The target is a DUF7344 domain-containing protein from Natrialbaceae.

Target sequence: MDPPQLPSTGSDTGPEVLDDAFLALRDRTRRYVCYFLLEHGTASLSEVADVITGWIHATDGGIVEPQCRTNQYSNLVHTHVPRLVETGVVRHDEETETLSLDSCPELVRDVIARACEAETGT

Starting nanobody, numbered sequentially along the chain: EVQLVESGGGLVQAGGSLRLFCAASGFTSSNSFFAWLRQAPGKRREWVALISSSGSPSYAKSVKDRFTISRDNAKNTVSLQMNSLKPEDTAIYFCAKIDVTYDDLEWSWGQGTQVTVSS

Here is the predicted structure of the unmutated complex.
């Protein structure tokens, strides 16, 4: 049974917006994108790809191959960034190819910040 | 699978106090949050308070210094102490739970409990 739903009223945040944002954050890579942007504000896709590749491998203890960085960049461009933008969590400036956190609900940002502390060990 | 049951709502006079409770059952991650949200008639749902698994709270500006969120990890419960209540605090209050795991995030809601503050 889904929770009670209310109609959306233009620019206001409704239950569907919260559900969509949290659905986008189910993926660990997308959470790490948000963690980086929370800390640094605006970053290029290249910077995000480098940091995310490093963070995931540092926490997992894996070996970073050159192909891994290339695959991560492709996943960001074709999968992760579109999902984060579509849900309003991240803004993508296509002219500069930079990302930043969008005007998402305060609850979503607070969860991102607190989850960052727990997941990255800061 | 996660189930949340709110209680403690009711009618109270302005300036009074009320304590809400929420009991959770089912899965709980080590990186979990409880939140309280509320919805007044004709308004959209708004965030009230959030508390992390370590007990670190945050509050919406409209309720800061009047409301206190707390959790009991052993009992898997959260409460909201509401002091200095105003008529504009009248709303259905919902308990929510967020569980973050390695490759997932679960977001669950309760059915809500009515709080009515009379002038």
């Amino acid at each position: 049974m889904d929770p009670p739903q209310l109609p959306s009223t233009g620019s206001d945040t409704g239950p569907e917006v919260l559900d969509d944002a949290f659905l986008a954050l189910r993926d660990r890579t997308r959470r790490y994108v948000c963690y980086f942007l929370l800390e640094h504000g605006t970053a290029s896709l290249s910077e995000v790809a480098d940091v995310i590749t490093g963070w995931i491998h540092a926490t997992d203890g894996g070996i970073v191959e050159p192909q891994c960085r290339t695959n991560q960049y492709s996943n960001l461009v074709h999968t992760h960034v579109p999902r984060l933008v579509e849900t309003g969590v991240v803004r993508h400036d296509e002219e500069t190819e930079t990302l930043s956190l969008d005007s998402c609900p305060e609850l979503v940002r607070d969860v991102i910040a607190r989850a960052c502390e727990a997941e990255t060990g800061t | 699978e996660v189930q949340l049951v709110e209680s403690g709502g009711g009618l109270v006079q302005a300036g009074g106090s009320l304590r809400l409770f929420c009991a959770a059952s089912g899965f709980t991650s080590s990186n979990s949050f409880f939140a309280w949200l509320r919805q007044a008639p004709g308004k959209r749902r708004e965030w009230v308070a959030l508390i992390s698994s370590s007990g670190s709270p945050s509050y919406a500006k409209s309720v800061k210094d009047r409301f206190t969120i707390s959790r009991d990890n052993a009992k898997n419960t959260v409460s909201l102490q509401m002091n200095s209540l105003k008529p504009e605090d009248t709303a259905i209050y919902f308990c929510a739970k967020i569980d973050v795991t390695y490759d997932d995030l679960e977001w669950s809601w309760g059915q809500g409990t009515q709080v009515t503050v009379s002038s």

All structures and binding effects here are computed predictions, not measurements.

## S58E

Problem: The binder's S58, in CDR2, hydrogen-bonds to target D110. Is S58E a neutral change for predicted binding?

Solution: Yes, roughly neutral, and the starting design stays. E58 forms a salt bridge with target R114 but sits near the negative D110, so attraction and repulsion may cancel.

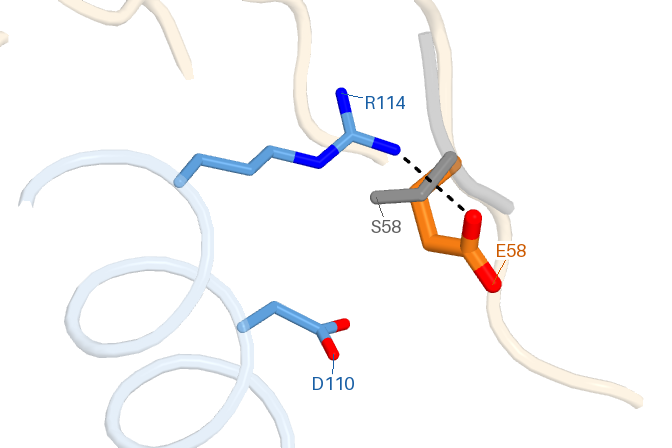
S58E beside target D110 and R114, with the old side chain gray, the new one orange and target residues blue. Only one of the repeated predictions is pictured each time, with dashes for its possible hydrogen bonds; some don't hold up in repeat predictions, and the text doesn't count them.

## V100E

Problem: In CDR3, V100 rests against target R31. True or false: V100E strengthens predicted binding.

Solution: False; modelled binding gets far weaker. The mutant cannot be placed reliably on the target. Despite the nearby arginine, this spot probably needs nonpolar packing more than an opposite charge.

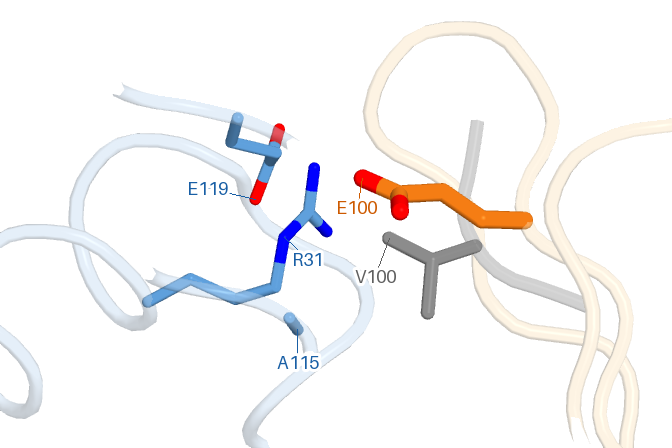
V100E laid onto the earlier pose, near target R31, A115 and E119.

## V100I

Problem: V100I adds one carbon to the same valine beside target R31. Up, down, or flat: predicted binding after the swap?

Solution: Up, making this the best design so far. I100 still lies against R31. Isoleucine keeps valine's branched, nonpolar character and may fill the space better.

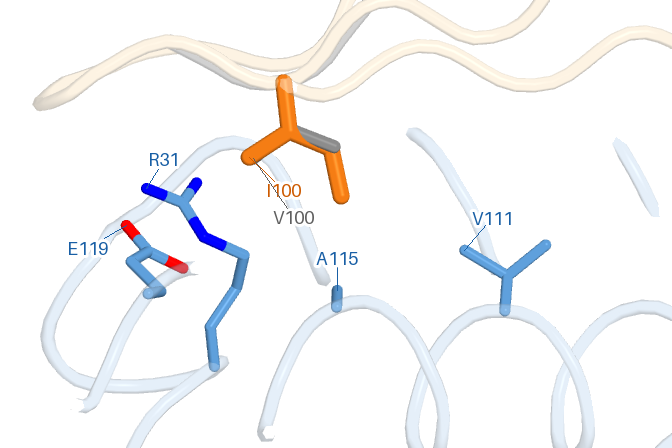
V100I among target R31, V111, A115 and E119.

## I100M

Problem: I100M trades that isoleucine on target R31 for a longer, unbranched chain. Does it strengthen predicted binding?

Solution: No, binding is expected to weaken. M100 reaches target A115 as well as R31, but binder D104 loses a backbone hydrogen bond to R31. The extra length may disturb the loop.

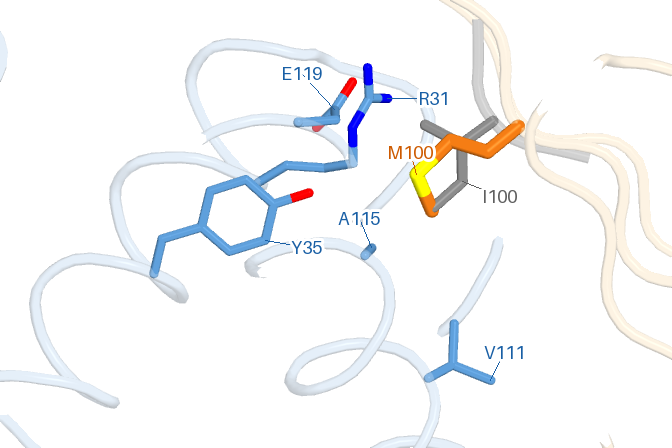
I100M with target R31, Y35, V111, A115 and E119.

## L50M/D104M

Problem: Binder L50 touches target L107, D110 and V111. Binder D104 makes a salt bridge with target R26 and backbone hydrogen bonds with R26 and R31. Is L50M/D104M neutral for predicted binding?

Solution: No, it's highly detrimental. M50 trades V111 for target R114, M104 only grazes R26 and R31, and binder F33 loses V111. Losing the aspartate's bonds probably hurts, though either swap could contribute.

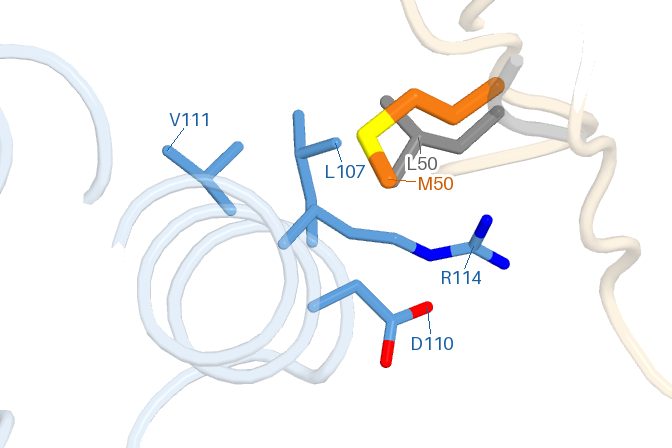
L50M against target L107, D110, V111 and R114.

## F33M

Problem: In CDR1, F33 lies on a target helix at V111, R114 and A115. True or false: F33M strengthens predicted binding.

Solution: False; computed binding falls sharply, with no dependable bound arrangement. Methionine is hydrophobic too, but a flexible chain seems a poor substitute for a broad, rigid ring.

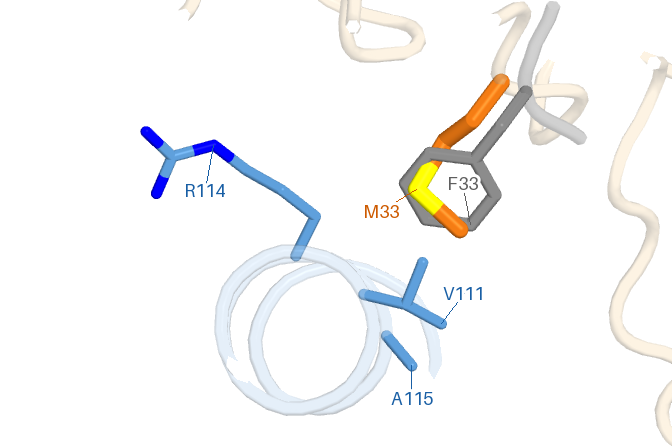
F33M beside target V111, R114 and A115.

## S58M

Problem: S58M removes the binder hydroxyl that bonds to target D110. Up, down, or flat: predicted binding afterward?

Solution: Far down, and the binder's placement becomes uncertain. Since glutamate is tolerated here, the trouble is more likely lost polarity than added length.

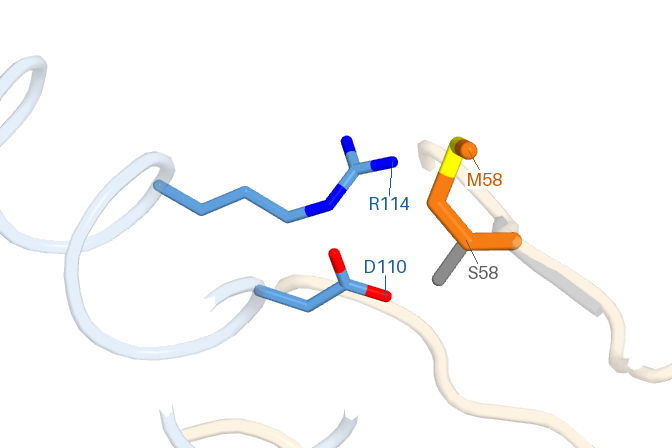
S58M laid onto the earlier pose, near target D110 and R114.

## N31M

Problem: The binder's N31, in CDR1, only brushes target A115 and A118. Does N31M strengthen predicted binding?

Solution: No, it stays about the same, and the swap is not kept. M31 settles against target A115, A118 and E119, while binder S56 gains a backbone hydrogen bond to target R114. The cost of ordering a flexible side chain may offset these contacts.

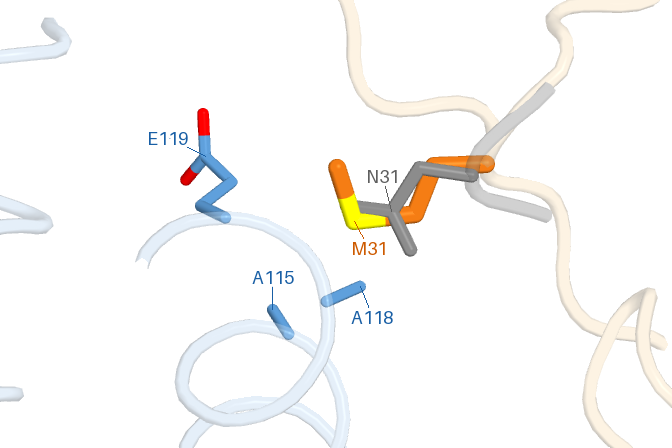
N31M next to target A115, A118 and E119.

## D104Q

Problem: Binder D104 holds target R26 and R31 through its salt bridge and backbone bonds. Is D104Q neutral for predicted binding?

Solution: No, it's detrimental. Q104 hardly reaches either arginine, although binder S56 gains a backbone bond to target R114. Glutamine is polar but uncharged and longer, suggesting that aspartate's charge, compactness or both matter.

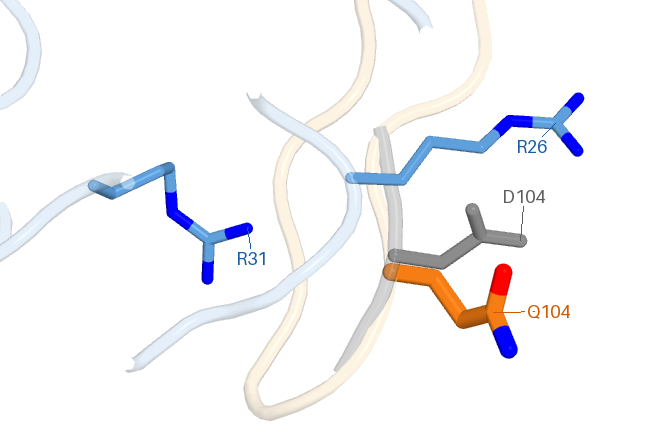
D104Q with target R26 and R31.

## S56D/I100R

Problem: Binder S56 hydrogen-bonds to target R114, and I100 leans on target R31. True or false: S56D/I100R strengthens predicted binding.

Solution: False; modelled binding is much weaker, and no trustworthy complex emerges. A bulky positive charge beside target R31 is a plausible cause, but the two swaps are not tested separately.

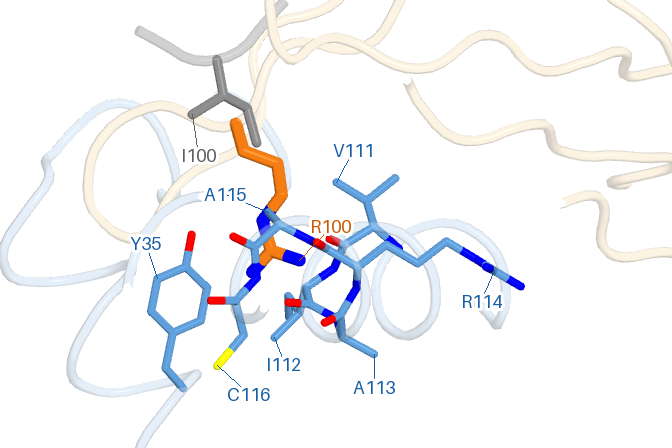
I100R laid onto the earlier pose, near target Y35 and the stretch from V111 to C116.

## P57E/D104E

Problem: Binder P57 has a backbone hydrogen bond to target R114, while D104 engages target R26 and R31. Up, down, or flat: predicted binding after P57E/D104E?

Solution: Down. E104 keeps the R26 salt bridge but loses the backbone bonds. E57 makes no lasting contact, and binder S56 loses its hydrogen bond to R114. Proline's rigidity and aspartate's short reach may each help position their loops.

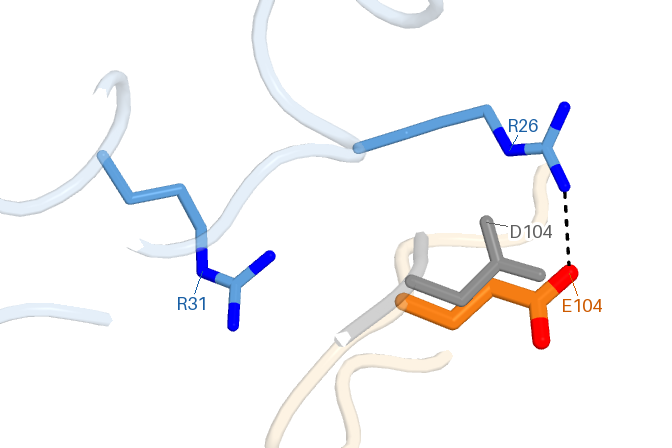
D104E beside target R26 and R31.

## Y102T/L105Y

Problem: In CDR3, Y102 lies against target R28 and hydrogen-bonds to it, with a backbone bond to R31. Binder L105 nestles among target F22, L25 and R26. Does Y102T/L105Y strengthen predicted binding?

Solution: No, it gets far weaker, leaving the binding geometry unresolved. Threonine may be too short for R28, or tyrosine too bulky for leucine's niche; this mutant cannot distinguish the two.

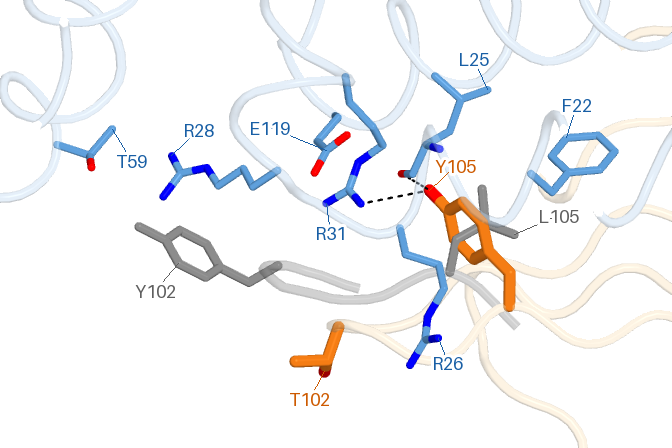
Y102T/L105Y with target residues including F22, L25, R26, R28 and R31.

## F33D

Problem: F33D replaces the binder's ring on target V111, R114 and A115 with a small acid. Is it neutral for predicted binding?

Solution: No, it's severely detrimental, and the mutant finds no convincing placement. As with methionine, losing the ring's broad surface is the likely problem, and an opposite charge near R114 apparently cannot compensate.

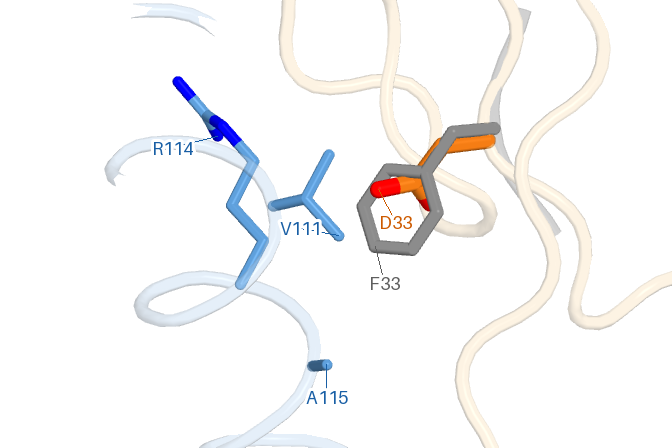
F33D laid onto the earlier pose, by target V111, R114 and A115.

## N31I

Problem: Binder N31 still makes only glancing contact with target A115 and A118. True or false: N31I strengthens predicted binding.

Solution: True, modelled binding improves, and N31I joins V100I in the best design so far. I31 sits against target A118 and E119, and binder S56 gains a backbone bond to target R114. Methionine makes similar contacts without benefit, so contacts alone don't explain this; isoleucine's stiffer, branched shape may help.

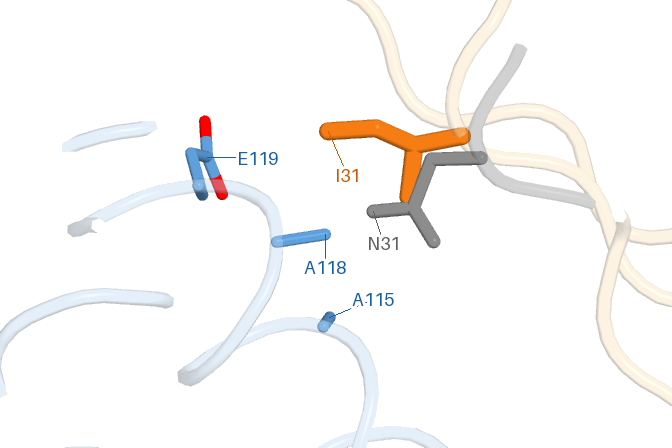
N31I next to target A115, A118 and E119.

## S52D/W107L

Problem: In CDR2, S52 skims target R114. In CDR3, W107 contacts target L18, D19, F22 and L107 and hydrogen-bonds to D19. Up, down, or flat: predicted binding after S52D/W107L?

Solution: Up, and both swaps are kept. D52 forms a salt bridge with R114. The binder's new L107 touches only D19 and F22, and its D104 loses the backbone bond with target R26. The new salt bridge may outweigh these losses, but neither swap can be credited alone.

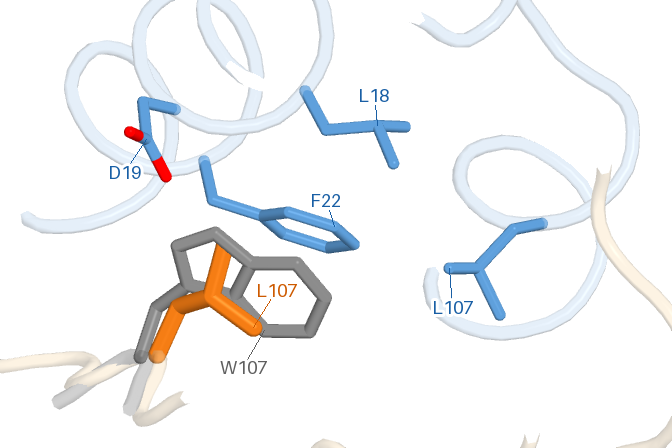
W107L among target L18, D19, F22 and L107.

## What this target wants

The best design overall carries N31I/S52D/V100I/W107L and is predicted to bind far better than the start, with a confidently modelled interface.

Final sequence: EVQLVESGGGLVQAGGSLRLFCAASGFTSSISFFAWLRQAPGKRREWVALIDSSGSPSYAKSVKDRFTISRDNAKNTVSLQMNSLKPEDTAIYFCAKIDITYDDLELSWGQGTQVTVSS

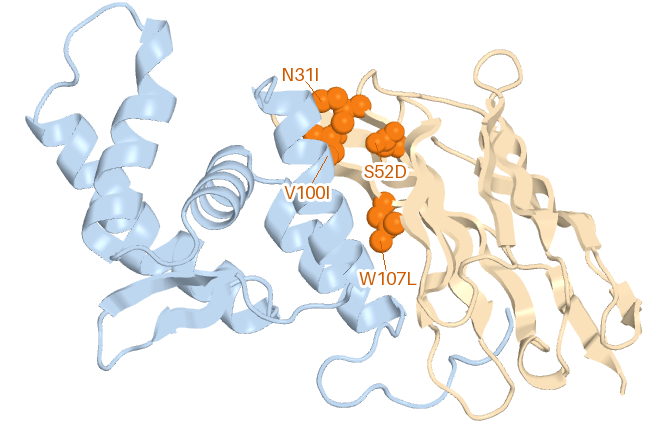
The final complex, with the target pale blue, the binder pale orange and side chains changed from the start as orange spheres.

The predictions favor well-shaped hydrophobic side chains against the target's helices: an aromatic ring at binder position 33 and branched isoleucines at 31 and 100. Binder L37, W47 and L50 cover target L107, while binder I98, L105 and L107 gather around target F22.

They also favor polar partners for the target's arginines. A short acid at binder position 104 pairs with R26, Y102 bonds to R28, and D52, S56 and the P57 backbone engage R114. Binder position 58, near target D110, does best staying polar.

The changes to avoid, by these predictions, are charges at binder positions 33 and 100, even with an arginine nearby, and replacing D104. Methionine is no general-purpose filler either: none of the mutants introducing it improves predicted binding.